An arginine set on a strand, directly beside a second one, was the most distinctive residue of this site on the bacterial protein ImpA. Loops around it supplied polar, acidic and nonpolar groups. All structures and binding outcomes described here were computed, and none came from an assay.

Target sequence: MNPPFDIPAVDTKPVSNMYSDKVPAGFPSPAADYAERPLDLNDYCIKKPAATFFVRAQGDSMRGVGIYDNDLLVVDRSLSAAHRRIVIAVVDGEFTVKRLDLSDPDRPVLRAENPEYQDIHLKDGNELQIFGVVRNVIHSTLDV

Starting nanobody (VHH) sequence: EVQLVESGGGLVQAGGSLRLSCVASGIPVEDLNLAWYRQPPGNERDWVATIDSVITDYADSVKGRFTVSRDNAKNTLYLQMNSLEPEDTATYYCWDAGRSIWGQGTLVTVSS

Here is the predicted structure of the unmutated complex.
């Protein structure tokens, strides 16, 4: 089997720029002089490279929070899961993307963010493992 | 080993303020993922607030009235509770998410 994913090479190229001001999504406003500063998405998304993984989302269970099928998820395994975090969980050996509900930390619930999907309530004997916390979602607008 | 001890609870009139403390021992407070929970009399425990290395987050029912903070020098987590309402009456607990360790709790009673 080939390596599971290509890891980007160390980027020695000029860094792309980010404007300091936000661009309105609603009504247009007069263009302003936007100050620029460098942004490298690896620096933005990857806080601890040895603990950071990329996975594709599958399905629609998280559409309510802007995660769509085939989105690229930036997952950080160095973060502890906390109440209301979006996580990659392993339940009985199967991976899923859900919101972690620790309203009762003795009875965790994995919440879907789509009313057409059921939450996962752990039963006696279920194994729950949090693989990592989703830091970012990268959604392509050109492929859909 | 990590131990958590809450204090600062008491009786207060509606509209009043209290500050709860959770003193941690065993690990620096800035390295803990801590949360406040509360248990109203006769009811289940409710999440109140979380502070970790990334964010601070609050339950909708307390947002804008409660503030969580840390004092690293005293190894203490605080919950500043303002504009208290009778519905805030509960035993308040500090919880360490990483080790699933609870404090003993401190009772807050808000009289109308």
């Amino acid at each position: 089997m080939n390596p599971p994913f290509d890891i980007p090479a160390v980027d020695t190229k000029p860094v792309s720029n980010m404007y300091s001001d936000k661009v309105p999504a609603g009504f247009p406003s007069p263009a302003a002089d936007y100050a620029e500063r460098p942004l490298d998405l690896n620096d933005y998304c990857i806080k601890k490279p040895a603990a950071t993984f990329f996975v594709r989302a599958q399905g629609d269970s998280m559409r309510g929070v802007g995660i769509y099928d085939n989105d690229l998820l930036v997952v950080d395994r160095s973060l502890s899961a906390a109440h209301r975090r979006i996580v990659i969980a392993v339940v009985d050996g199967e991976f899923t993307v859900k919101r972690l509900d620790l309203s009762d930390p003795d009875r965790p619930v994995l919440r879907a963010e789509n009313p057409e999907y059921q939450d996962i309530h752990l039963k006696d004997g279920n194994e729950l493992q949090i693989f990592g916390v989703v830091r970012n979602v990268i959604h392509s607008t050109l492929d859909v | 080993e990590v131990q958590l001890v809450e204090s600062g609870g008491g009786l207060v009139q509606a509209g009043g303020s209290l500050r709860l403390s959770c003193v941690a021992s065993g690990i620096p407070v800035e390295d803990l993922n801590l949360a406040w929970y509360r248990q109203p009399p006769g009811n289940e425990r409710d999440w109140v607030a979380t502070i970790d290395s990334v964010i601070t987050d609050y339950a909708d029912s307390v947002k804008g009235r409660f503030t969580v903070s840390r004092d690293n020098a005293k190894n203490t987590l605080y919950l500043q509770m303002n504009s208290l309402e009778p519905e805030d009456t509960a035993t308040y607990y500090c919880w360490d998410a990483g080790r699933s360790i609870w404090g003993q709790g401190t009772l807050v009673t808000v009289s109308s």

With each chain numbered sequentially, binder D52 and D57 formed salt bridges with target R85 and R84, respectively. Binder W47 lay against target H83 and R84, while binder Y37, W95 and W102 gathered around target P105. Each candidate was made from the best design so far, called the parent, and compared with it.

## Candidate 1: position 98

The mutation was G to N at position 98, in CDR3, where glycine had no lasting contact with the target. Predicted binding was essentially unchanged, and the parent was retained. Asparagine formed a hydrogen bond to target S80, apparently worth little on its own.

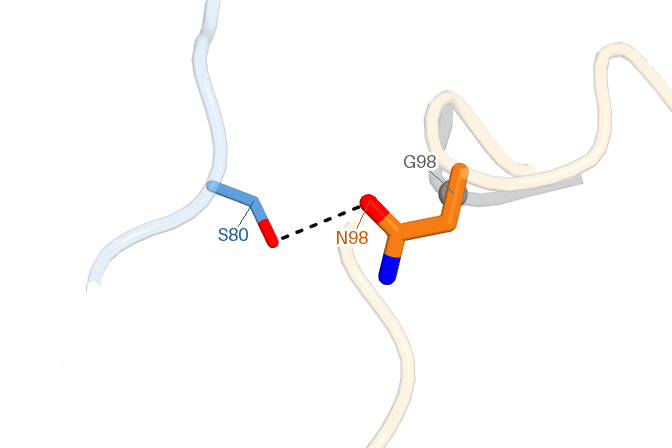
G to N at position 98 near target S80, with the old side chain gray, the new one orange and target residues blue. In every panel, a dashed line is a polar contact in that particular model; some don't hold up in repeat predictions, and the text doesn't count them.

## Candidate 2: positions 30, 97 and 98

Three mutations came together: E to S at position 30, A to I at position 97 and G to N at position 98. None of the old residues touched the target consistently. Predicted binding was improved, and this candidate became the parent. I97 rested against target A82, N98 hydrogen-bonded to target S80, and S30 made no regular contact. Binder I55 lost its packing against target R85. The added nonpolar contact may have helped, but this comparison could not apportion credit.

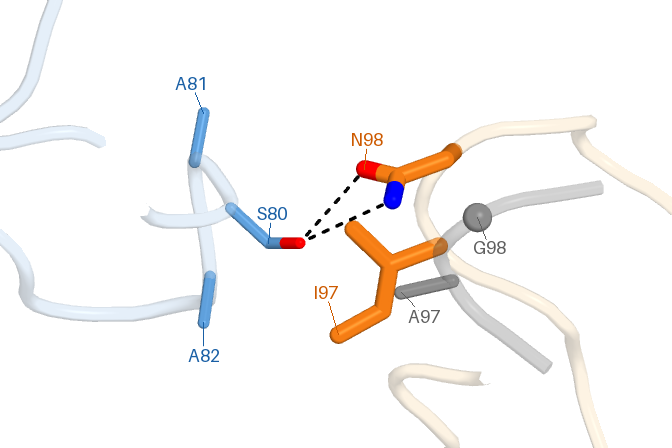
A to I at position 97 and G to N at position 98, with target S80, A81 and A82.

## Candidate 3: position 58

In CDR2, Y to W at position 58 replaced a tyrosine that only grazed target R84. The calculation favored the mutation, and it was carried forward. W58 made a backbone hydrogen bond to R84, as tyrosine had in the starting design, and binder R45 gained a salt bridge with target D104. The larger ring may have acted indirectly, by adjusting how the nanobody sat.

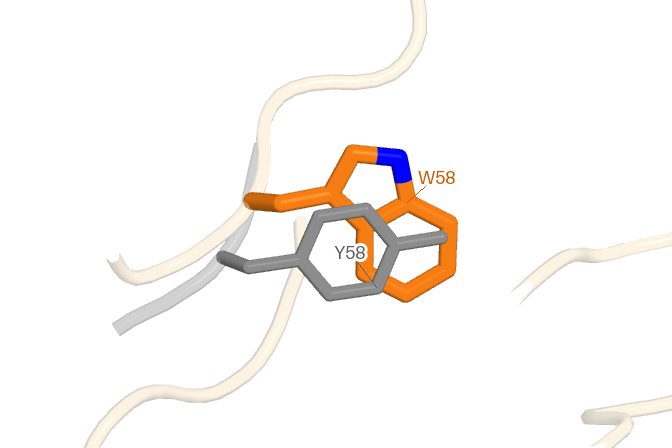
Y to W at position 58, with no target residue near enough to draw.

## Candidate 4: position 98

N to L at position 98 removed the amide bonded to target S80. Predicted binding was much weaker, so asparagine stayed. Leucine found no stable contact, and the bridge from binder R45 to target D104 disappeared. Since glycine had earlier done about as well as asparagine, the penalty probably involved more than the missing hydrogen bond, perhaps nonpolar bulk in a polar spot.

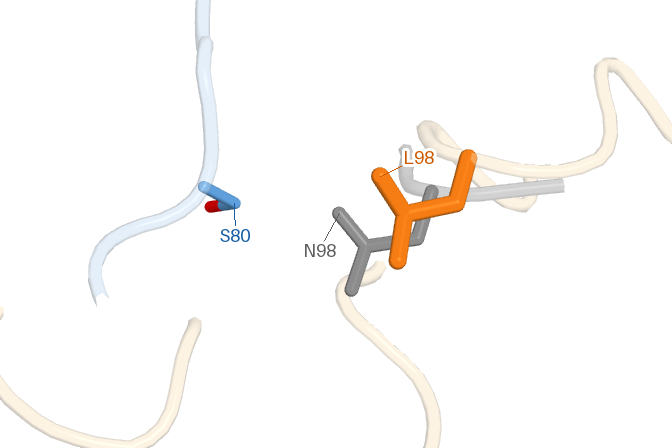
N to L at position 98, beside target S80.

## Candidate 5: position 52

D to V at position 52 replaced the carboxylate paired with target R85. The candidate was strongly disfavored by the calculation and was dropped. No reliable binding arrangement emerged, plausibly because valine could not balance the arginine's positive charge.

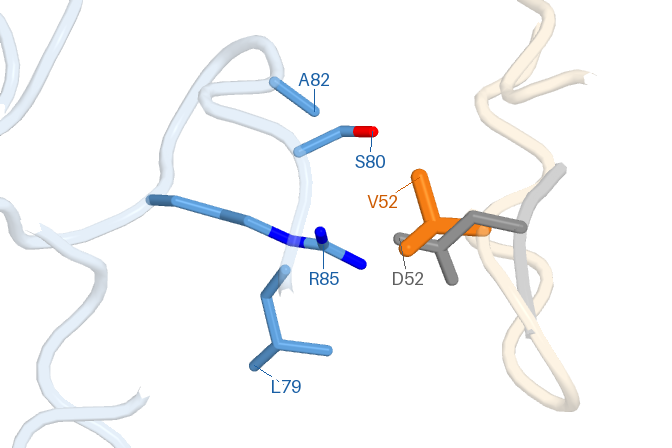
D to V at position 52, overlaid on the parent's pose, with target L79, S80, A82 and R85.

## Candidate 6: position 33

In CDR1, N to F at position 33 altered a residue that both hydrogen-bonded to target S80 and lay against it. This was predicted to impair binding severely, and the parent stood. Phenylalanine kept the packing but lost the bond, and binder R45 lost salt bridges with target D104 and D106. A bulky ring seemed a poor partner for the serine.

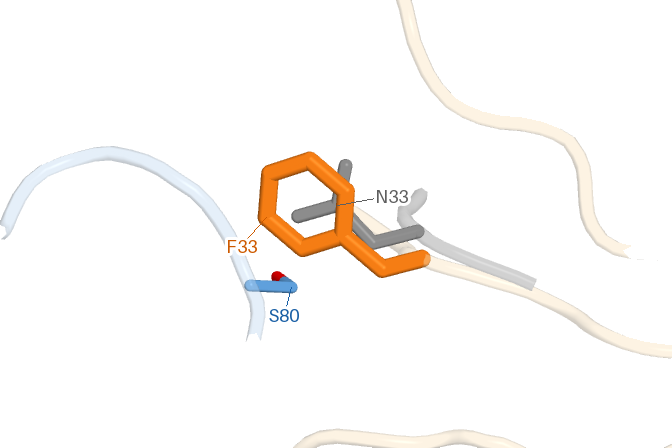
N to F at position 33, beside target S80.

## Candidate 7: position 33

N to D at position 33 exchanged the same amide, bonded to and resting on target S80, for a carboxylate. The candidate was expected to be a stronger binder and became the parent. Aspartate kept both interactions, so contacts alone did not explain the gain. Its charge may have strengthened the hydrogen bond or suited the site's arginines.

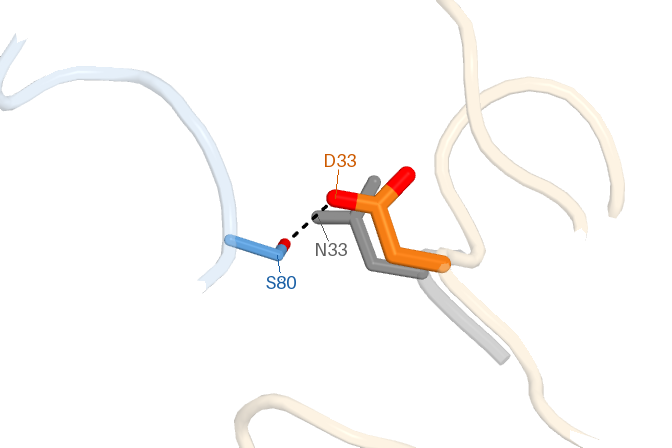
N to D at position 33, beside target S80.

## Candidate 8: position 55

I to V at position 55 shortened a side chain that merely brushed target R85. Predicted binding was about the same, and isoleucine remained. Valine touched R85 just as lightly, suggesting that the extra carbon had contributed little.

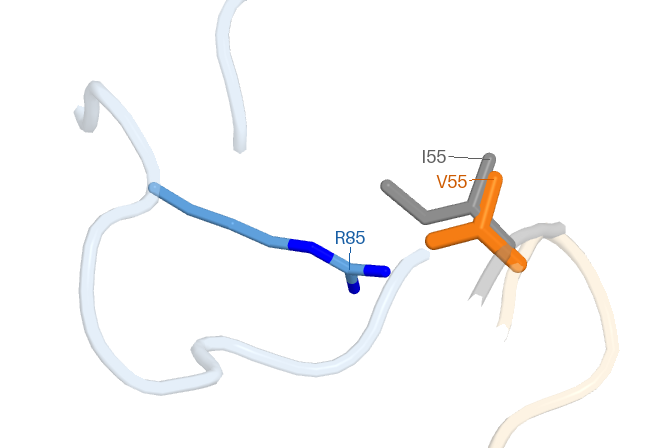
I to V at position 55, near target R85.

## Candidate 9: position 33

D to E at position 33 lengthened the acid that nestled against target S80 and hydrogen-bonded to it. Predicted binding was reduced, and aspartate was kept. Glutamate held the bond but lost the packing, while binder W58 lost its backbone hydrogen bond to target R84. With charge conserved, the extra length was the likely cause.

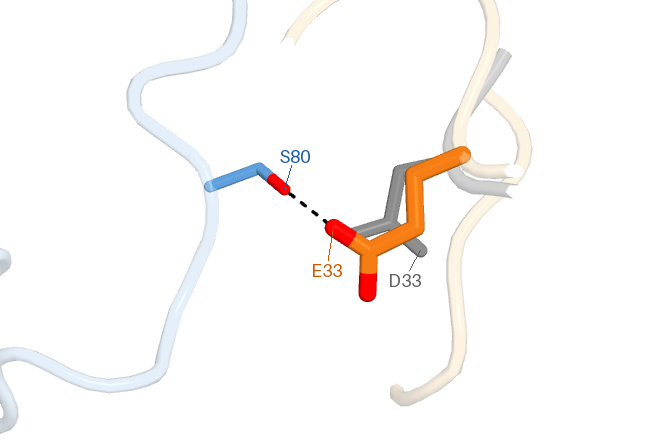
D to E at position 33, beside target S80.

## Candidate 10: positions 33, 52 and 95

This candidate combined D to I at position 33, D to G at position 52 and W to T at position 95. The aspartates had engaged target S80 and R85, and the tryptophan had covered target L102 and P105. Predicted binding was far weaker, and all three mutations were discarded. The nanobody could not be placed with confidence. Polar and nonpolar contacts had been removed together, so no single mutation could be blamed.

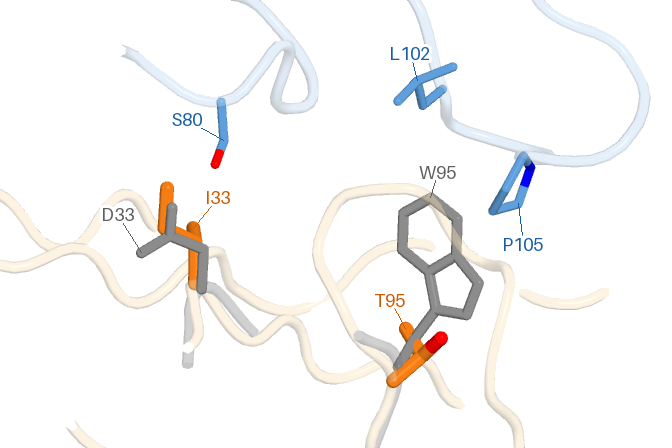
D to I at position 33 and W to T at position 95, overlaid on the parent's pose, with target S80, L102 and P105.

## Candidate 11: position 52

D to I at position 52 put a branched hydrocarbon in place of the acid bridging to target R85. The calculation heavily disfavored it, leaving the parent in place. Isoleucine only skimmed target S80, A82 and R85, which apparently could not compensate for the lost ion pair.

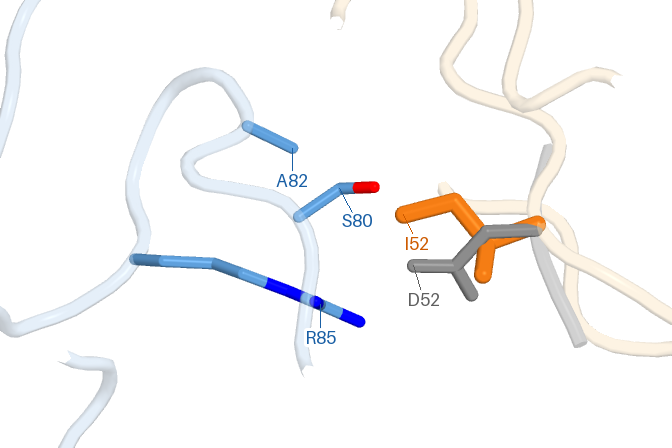
D to I at position 52, with target S80, A82 and R85.

## Candidate 12: position 54

V to H at position 54 changed a residue in glancing contact with target L79, R85 and R135. Predicted binding was practically unchanged, and valine was retained. Histidine settled against L79, but closer packing there seemed to offer no net benefit.

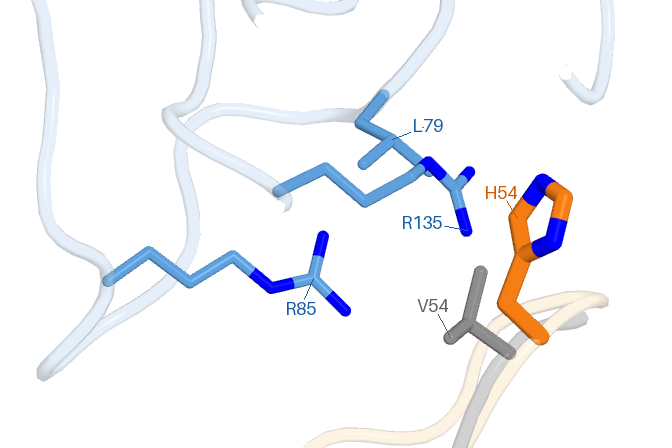
V to H at position 54, with target L79, R85 and R135.

## Candidate 13: position 97

I to P at position 97 replaced the side chain resting on target A82. The candidate was expected to be a much weaker binder and was set aside. Proline made no persistent contact. Lost packing was a likely cause, possibly compounded by its constraint on the CDR3 backbone.

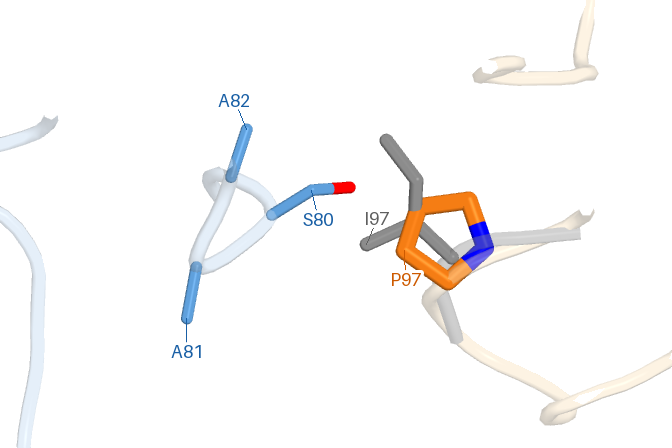
I to P at position 97, with target S80, A81 and A82.

## Candidate 14: position 97

I to S at position 97 swapped the nonpolar partner of target A82 for a small polar residue. Predicted binding was sharply reduced, and isoleucine stayed. Serine made only faint contact with target S80. Because it lacked proline's constraint, the result pointed to the packing against A82 itself.

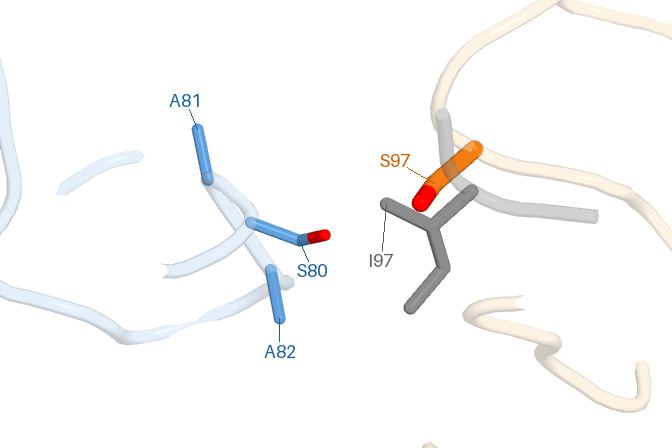
I to S at position 97, with target S80, A81 and A82.

## Candidate 15: position 52

D to Y at position 52 substituted an aromatic ring for the acid paired with target R85. The mutation was predicted to impair binding greatly and was not adopted. No dependable pose was found. As with valine and isoleucine, the missing charge was the likely reason, perhaps aggravated by crowding.

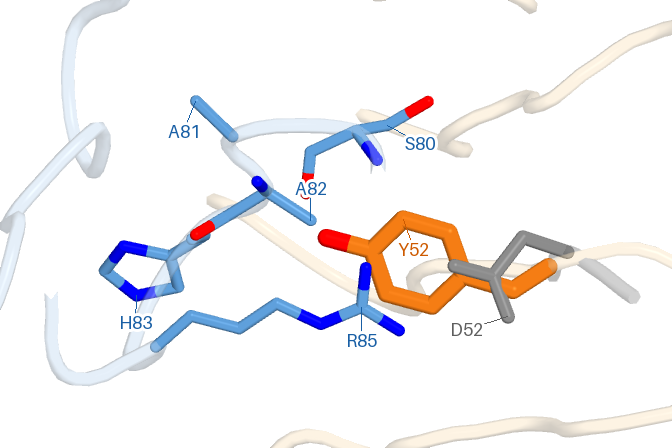
D to Y at position 52, overlaid on the parent's pose, with target S80, A81, A82, H83 and R85.

## The resulting design

Candidate 7 was the best overall, carrying S30, D33, W58, I97 and N98. Its predicted binding was far stronger than that of the starting nanobody, although its interface was modelled with only moderate confidence.

Final sequence: EVQLVESGGGLVQAGGSLRLSCVASGIPVSDLDLAWYRQPPGNERDWVATIDSVITDWADSVKGRFTVSRDNAKNTLYLQMNSLEPEDTATYYCWDINRSIWGQGTLVTVSS

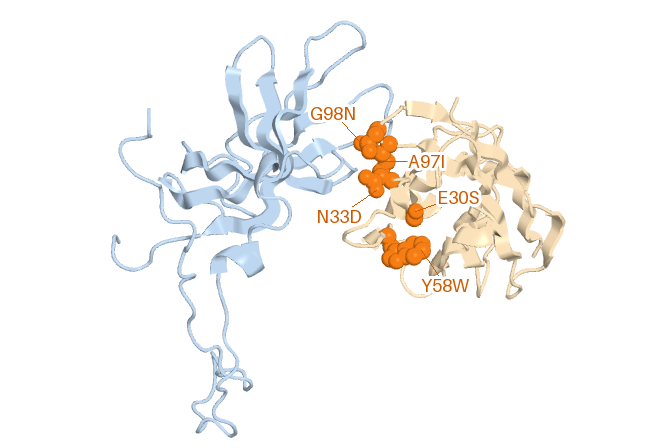
The final complex, with the target pale blue, the binder pale orange and side chains differing from the start as orange spheres.

The predictions favored a binder with two short acids, D52 opposite target R85 and D33 against target S80, together with nonpolar I97 on target A82. They also preferred tryptophan to tyrosine at position 58, and asparagine to leucine at position 98. Binder D57 and the aromatic Y37, W47, W95 and W102 completed the interface but were never varied singly, while the mutations at positions 54 and 55 made little difference. The calculation argued against uncharged replacements at position 52, longer or bulkier side chains at position 33, and proline or a small polar residue at position 97.